# Fitting a minibinder to the small subunit of anthranilate 1,2-dioxygenase

A surface made largely of loops asks a helical binder to solve several chemical problems at once. The site studied here, on the small subunit of anthranilate 1,2-dioxygenase from Pseudomonadota, mixed nonpolar side chains with arginines, acidic residues and exposed backbone. A partner had to cover the greasy parts without stranding the polar groups away from water.

Target sequence: MQNMTPEQRQYAVEQFLYQMAEACDNQDWDHYLSYFAENVEFHVPQWRSEHEYTQDPRREMSLIYYANRAGLEDRVFRIRTGKSAACTPMPRTLHLINNVRCQPEQQGQQVIHVNWLTHYYRFGESRHFFGRATYHLLWQDQQLKITRKHVLVLNDKIDSVLDFYHL

Starting minibinder, 68 residues: SPLRATAREAIRAVRQLRSELLVLNMQERFETFVEYIDEPEEDKQEALEEVEEAVEEQLREIRRRRRQ

All structures and binding effects described here were predicted by computation, not measured.

In the starting model, the binder's second helix made most of the contacts. At one end, its Leu21, Leu22 and Asn25 met the target loops around Ala85 and Val161. Farther along, the helix lay against the target segment from Arg58 to Ala67, while binder Glu28 paired with target Arg75. From the first helix, Thr6 and Glu9 reached target Met61 and Gln46, respectively.

## Round 1: Phe33 to Met

Binder Phe33, which rested on target Arg59, Glu60 and Met61, became methionine. The predicted outcome was a large loss of affinity relative to the starting design, and no reliable bound arrangement emerged. A flexible chain was probably a poor substitute for a broad, rigid ring against this loop.

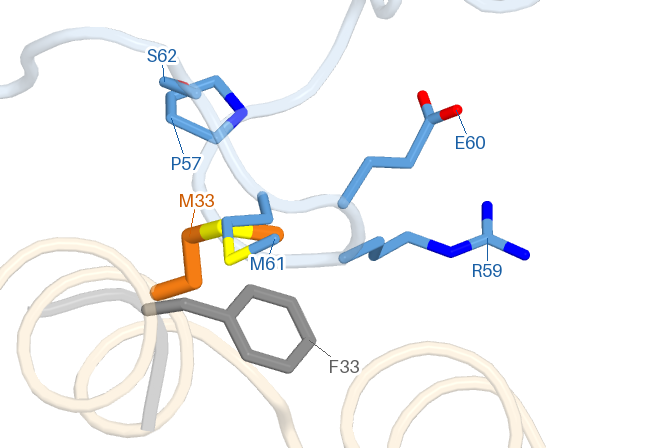
Phe33 to Met is overlaid on the earlier pose, with the old side chain gray, the new one orange, and target residues including Arg59, Glu60 and Met61 blue. Each close-up shows one of several predicted models, with close polar atoms joined by dashes; the discussion ignores those that don't recur across predictions.

## Round 2: Glu9 to Asp, Phe33 to Met, Ile37 to Arg, Asp38 to Leu

The same replacement of binder Phe33 came with mutations of Glu9, hydrogen-bonded to target Gln46, Ile37, which grazed target Arg58, and Asp38, which had no lasting contact. The variant was predicted to bind far worse and could not be placed with confidence. Met33 had sufficed for such a loss alone, so little could be learned about the others.

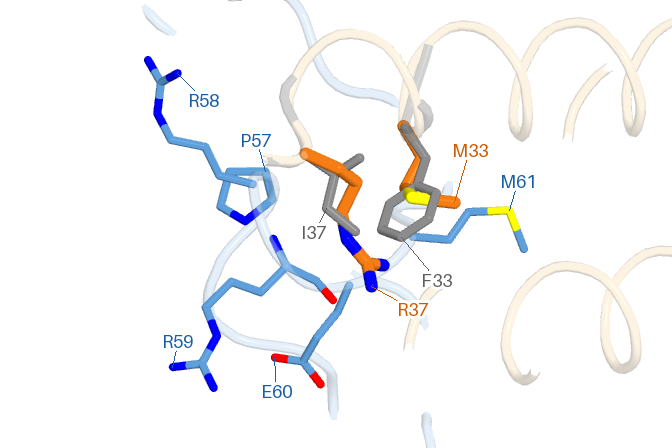
Phe33 to Met and Ile37 to Arg are overlaid on the earlier pose beside target Pro57 through Met61.

## Round 3: Asn25 to Gln

Binder Asn25, lying against target Val161, was lengthened by one methylene to glutamine. This mutation was predicted to favor binding, and the variant became the current lead.

Gln25 kept the packing and added a hydrogen bond to the backbone of target Leu162, probably thanks to its longer reach. Binder Arg29 also exchanged its hydrogen bonds to target Gln46 and the Ser62 backbone for one to the Leu63 backbone.

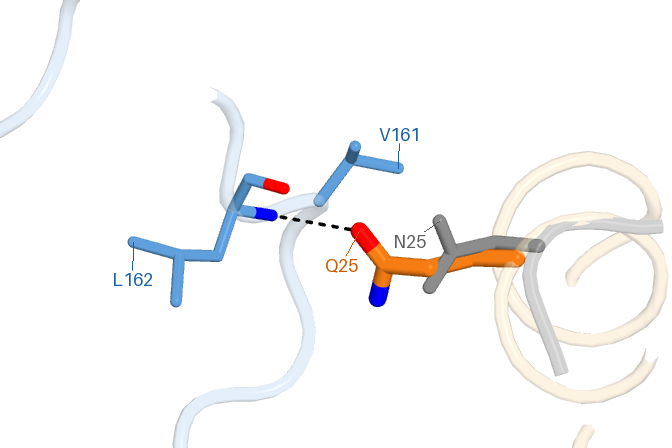
Asn25 to Gln is shown with target Val161 and Leu162.

## Round 4: Arg29 to Trp

Tryptophan replaced binder Arg29, which lay across target Met61 and Leu63 and bonded to the latter's backbone. A large loss of affinity was predicted, and the mutation was dropped. No dependable complex formed in the model, suggesting that the rigid indole could not stand in for arginine in this particular background.

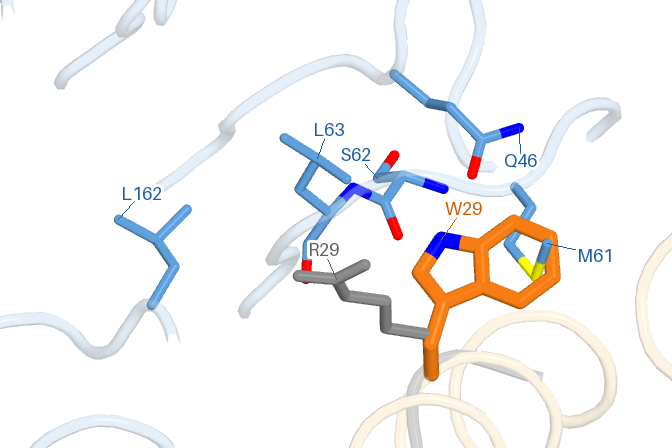
Arg29 to Trp is overlaid on the earlier pose near target Met61, Ser62 and Leu63.

## Round 5: Leu21 to Phe, Leu22 to His, Phe30 to Leu, Tyr36 to Phe

Four packing residues changed together. Binder Leu21 had touched target Ala85, Ala86 and Val161; Leu22, target Asp159 through Val161; Phe30, target Met61; and Tyr36, target Arg58, Tyr65 and Ala67. The variant was expected to bind far worse than the current lead. Its placement was uncertain, and no single mutation could be blamed.

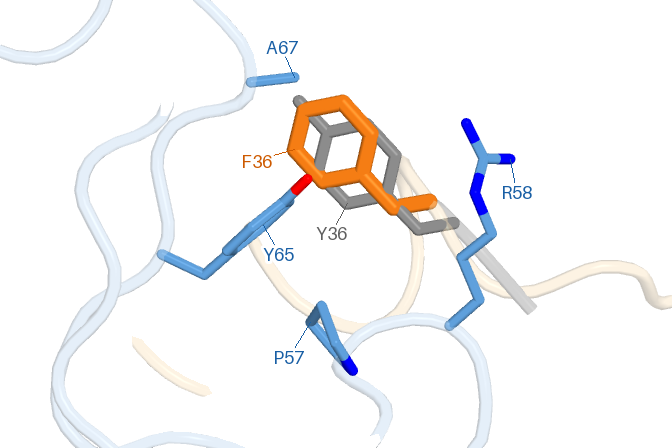
Tyr36 to Phe appears with target Pro57, Arg58, Tyr65 and Ala67.

## Round 6: Met26 to His, Phe30 to Met, Phe33 to His, Tyr36 to Met

Binder Met26, which only brushed target Met61, was replaced along with the three aromatic residues facing the target's Arg58 to Ala67 segment. These mutations were computed to disfavor binding strongly, leaving no trustworthy bound model. The loss of so much flat nonpolar surface was a plausible cause.

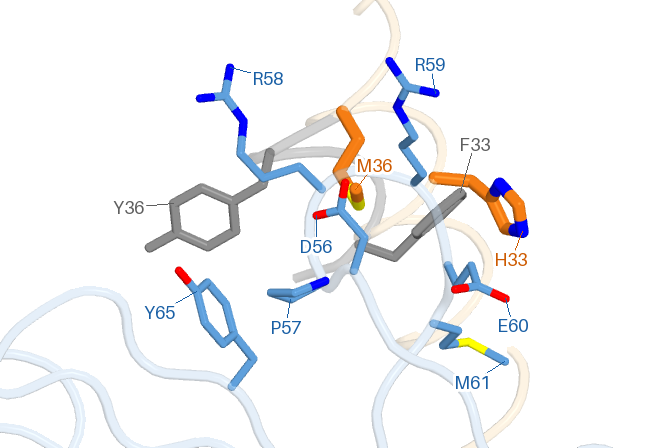
Phe33 to His and Tyr36 to Met are overlaid on the earlier pose near target Arg58, Met61 and Tyr65.

## Round 7: Thr6 to Ile, Arg29 to Trp, Phe30 to Tyr, Asp38 to Gln

Binder Thr6, Arg29 and Phe30 had all leaned on target Met61, while Asp38 just reached target Arg58. The prediction for their joint replacement was a steep fall in affinity, without a credible complex. Trp29 might have accounted for it, as in round 4.

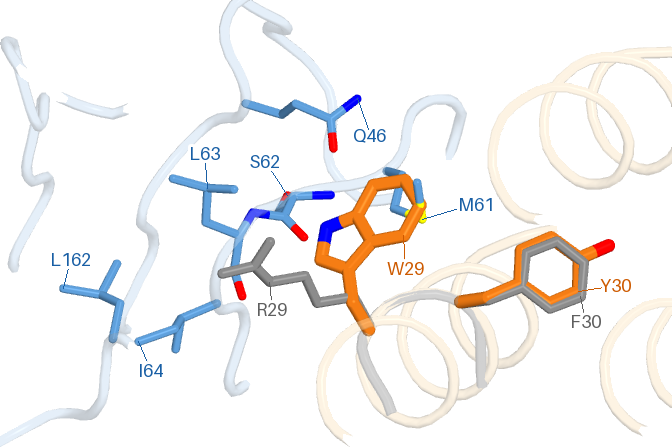
Arg29 to Trp and Phe30 to Tyr are overlaid on the earlier pose beside target Met61 through Ile64.

## Round 8: Leu21 to Phe

Binder Leu21, spanning target Ala85, Ala86 and Val161, was now mutated alone. The phenylalanine variant was predicted to bind worse and was set aside. Its ring kept only target Val161, suggesting that branched leucine fitted better between the two loops.

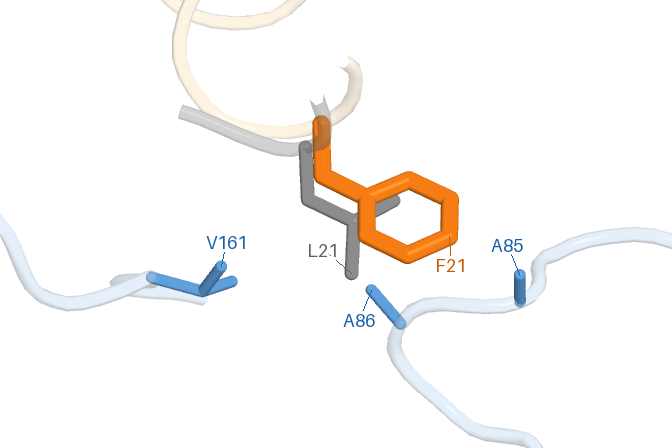
Leu21 to Phe is shown with target Ala85, Ala86 and Val161.

## Round 9: Leu21 to Pro, Arg29 to Trp, Tyr36 to His, Ile37 to Thr

Binder Leu21, bridging those two loops, changed together with Arg29 on target Met61 and Leu63, Tyr36 on target Arg58, Tyr65 and Ala67, and Ile37 at the edge of target Arg58. The set had a roughly neutral predicted influence on binding, so the current lead stood.

Pro21 barely reached target Val161, and His36 kept only target Tyr65, but Thr37 gained a hydrogen bond to the backbone of target Arg58. Trp29 reproduced arginine's contacts, so the indole could be accommodated in some settings. Gains and losses may have cancelled.

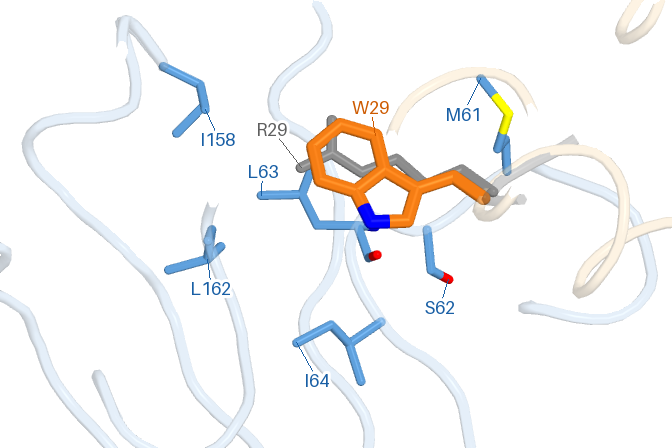
Arg29 to Trp appears among target Met61, Leu63, Ile158 and Leu162.

## Round 10: Glu28 to Arg, Phe30 to Leu, Phe33 to Tyr, Tyr36 to Phe

Binder Glu28, salt-bridged to target Arg75, had its charge reversed, and the three aromatic residues facing target Met61 and Tyr65 were altered. The computed result was a large loss of affinity.

Arg28 now held a positive charge near target Arg75. Leu30 still met target Met61, Tyr33 lost target Arg59, and Phe36 added target Pro57. With most packing preserved, repulsion was the likeliest explanation, although it was not tested separately.

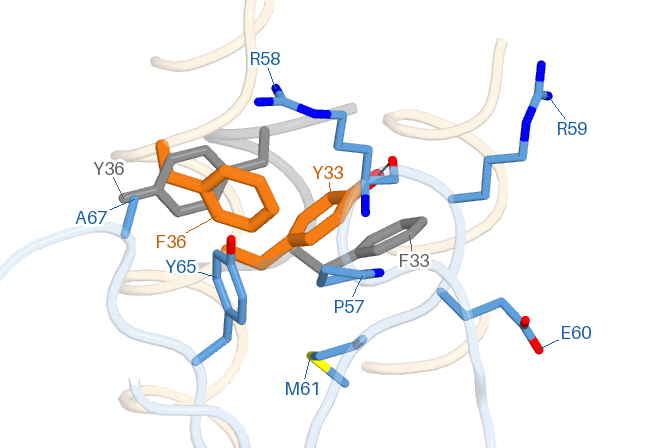
Phe33 to Tyr and Tyr36 to Phe are shown with target Pro57 through Met61, Tyr65 and Ala67.

## Round 11: Ile37 to Glu

Binder Ile37, in the loop after the second helix and in faint contact with target Arg58, became glutamate. The variant was predicted to bind far worse and had no well-defined position on the target. A nearby arginine was apparently not enough to make an acid welcome.

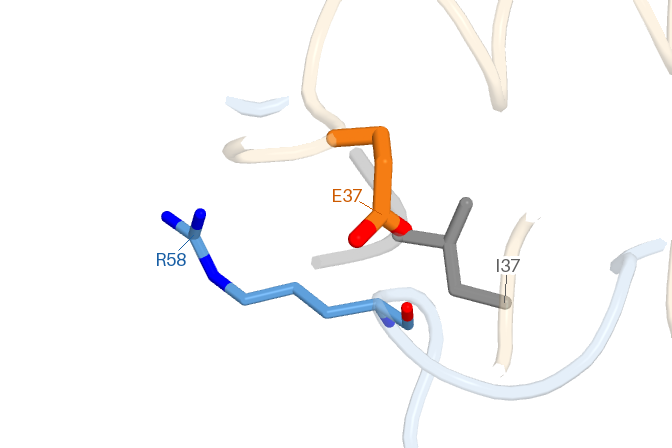
Ile37 to Glu is shown beside target Arg58.

## Round 12: Pro2 to Lys, Thr6 to Trp, Phe33 to Ala, Asp38 to Ala

Binder Pro2 and Asp38 had skimmed target Arg59 and Arg58, respectively, while Thr6 and Phe33 shared target Met61. Mutating all four was predicted to disfavor binding heavily, and no convincing complex resulted. Removal of the Phe33 ring was a reasonable suspect, though crowding by Trp6 was also possible.

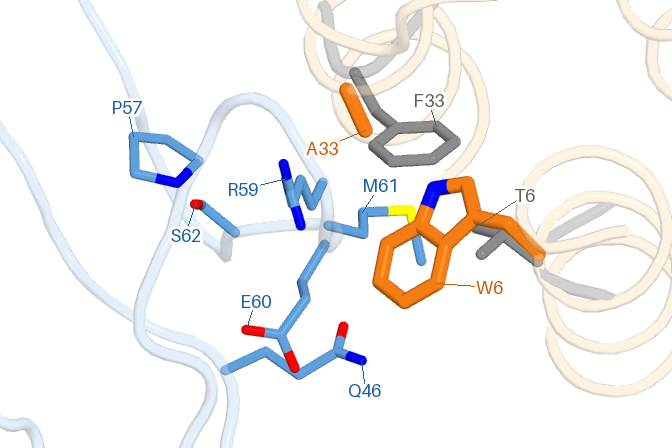
Thr6 to Trp and Phe33 to Ala are overlaid on the earlier pose near target Gln46, Arg59 and Met61.

## Round 13: Leu22 to Lys, Glu28 to Asn, Arg29 to Glu, Phe33 to His

These mutations spanned the interface, replacing binder Leu22 on target Asp159 through Val161, Glu28 opposite target Arg75, and Arg29 and Phe33 around target Met61. A large drop in affinity was predicted. With no reliable arrangement to inspect, the effects of altered charge and lost packing could not be separated.

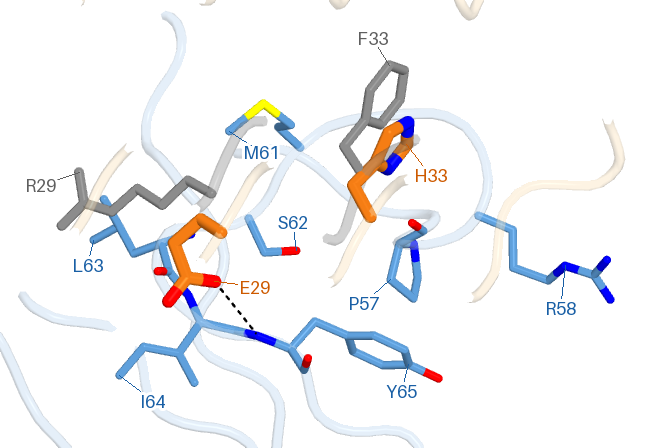
Phe33 to His and Arg29 to Glu appear with target Arg58, Met61, Leu63 and Tyr65.

## Round 14: Ile37 to Trp

Binder Ile37, with its marginal contact to target Arg58, was enlarged to tryptophan. The variant was modelled as binding worse than the current lead. Yet Trp37 lay against target Arg58 and Arg59, and binder Glu28 gained a salt bridge to target Arg78. The contacts did not explain the loss.

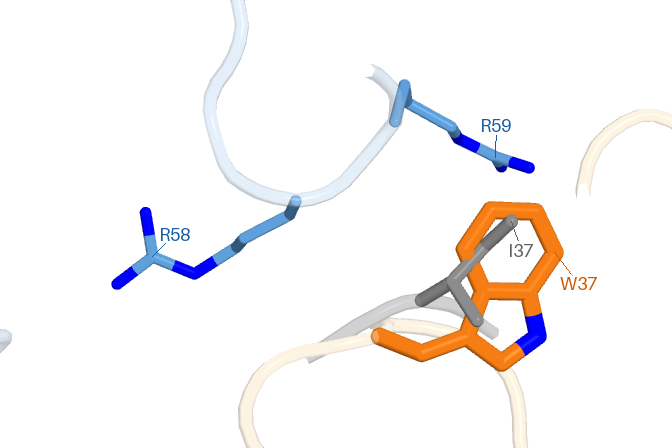
Ile37 to Trp is shown with target Arg58 and Arg59.

## Round 15: Thr6 to Ala, Tyr36 to His, Ile37 to Thr, Ile62 to Val

Binder Thr6 had rested on target Met61, and Tyr36 on target Arg58, Tyr65 and Ala67. Ile37 grazed target Arg58, and Ile62, in the binder's third helix, made no persistent contact. Together the mutations were predicted to favor binding, and all four joined Gln25 in the current lead.

As in round 9, His36 touched target Tyr65 and Thr37 hydrogen-bonded to the backbone of target Arg58. Ala6 hardly reached target Met61 and binder Arg29 lost it, but binder Glu9 and Ala10 now packed there, and Pro2 met target Arg59. The smaller residue at position 6 may have let the first helix settle closer while threonine secured the loop, but no mutation could be credited individually.

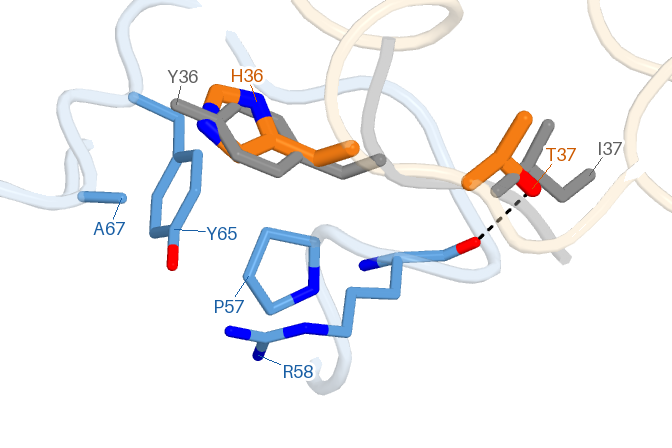
Tyr36 to His and Ile37 to Thr appear with target Pro57, Arg58, Tyr65 and Ala67.

## Round 16: Leu21 to Pro, Arg29 to Glu, Thr32 to Asn, Glu56 to Asp

Binder Leu21 still spanned target Ala85, Ala86 and Val161, Arg29 lay on target Leu63, Thr32 met target Tyr65, and Glu56 had no regular partner. The predicted outcome of replacing them was a large loss of affinity.

Pro21 kept only target Ala85, Glu29 stayed on target Leu63, and Asn32 bonded to the backbone of target Tyr65. Binder Glu9 and Ala10 lost target Met61. The new hydrogen bond seemingly could not offset the thinner packing or the charge reversal.

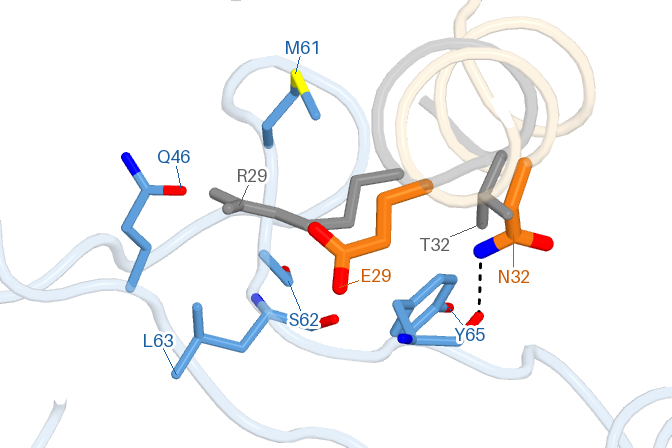
Arg29 to Glu and Thr32 to Asn are shown with target Met61, Leu63 and Tyr65.

## Round 17: Thr37 to Glu

Glutamate replaced binder Thr37, which had bonded to the backbone of target Arg58. The variant was predicted to bind far worse. Glu37 scarcely touched that arginine, the hydrogen bond was gone, and binder Thr32 lost target Tyr65. Together with rounds 11 and 14, this suggested that a small, neutral hydrogen-bonding residue suited the position.

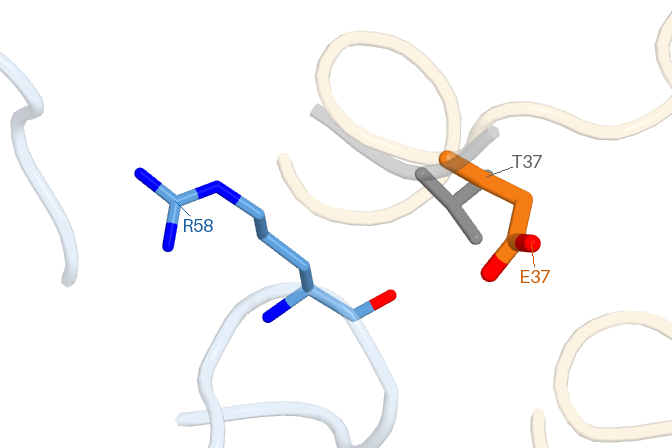
Thr37 to Glu is shown beside target Arg58.

## Round 18: Glu50 to Val

Binder Glu50, on the third helix and without a stable target contact, became valine. Its predicted influence on binding was about neutral, and it was not retained. Binder Met26 gained packing on target Met61, but Val50 itself stayed out of the interface, which probably explained the indifference.

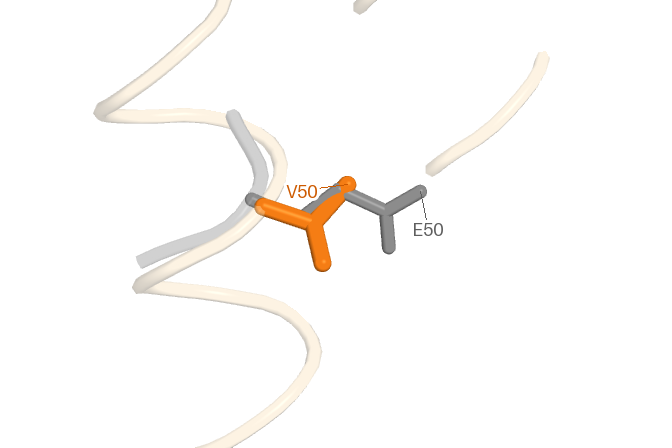
Glu50 to Val is shown with no target residue near enough to draw.

## What the target asked of a binder

The best design came from round 15 and carried Thr6 to Ala, Asn25 to Gln, Tyr36 to His, Ile37 to Thr and Ile62 to Val. It was predicted to bind far better than the starting design, with a confidently modelled interface.

Final sequence: SPLRAAAREAIRAVRQLRSELLVLQMQERFETFVEHTDEPEEDKQEALEEVEEAVEEQLREVRRRRRQ

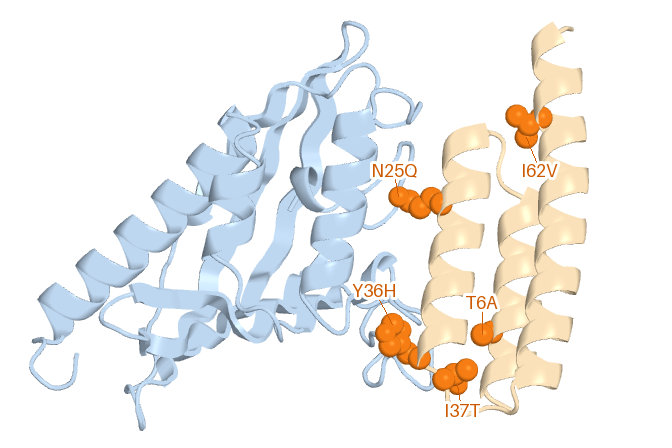
The final complex is shown with the target pale blue, the binder pale orange, and side chains that differ from the start as orange spheres.

The predictions favored nonpolar packing in two places. Binder Leu21 and Leu22 covered the target loops around Ala85 and Val161, with leucine preferred to phenylalanine at 21. Binder Phe33 lay along target Arg58 through Met61, with Phe30 and the first helix also enclosing that methionine. Every variant lacking Phe33 was predicted to bind far worse, although only methionine was tried alone.

Around these patches, the predictions favored polar groups of suitable reach: glutamine at 25 for the backbone of target Leu162, threonine at 37 for the backbone of target Arg58, and glutamate at 28, which in the final model paired with target Arg75 and Arg78. Histidine served at 36 against target Tyr65, at least alongside Thr37. Arginine was the safer choice at 29 against target Leu63, since tryptophan was tolerated in only one combination.

The models argued against replacing Phe33, against glutamate or tryptophan at 37 and, less directly, against a positive charge at 28.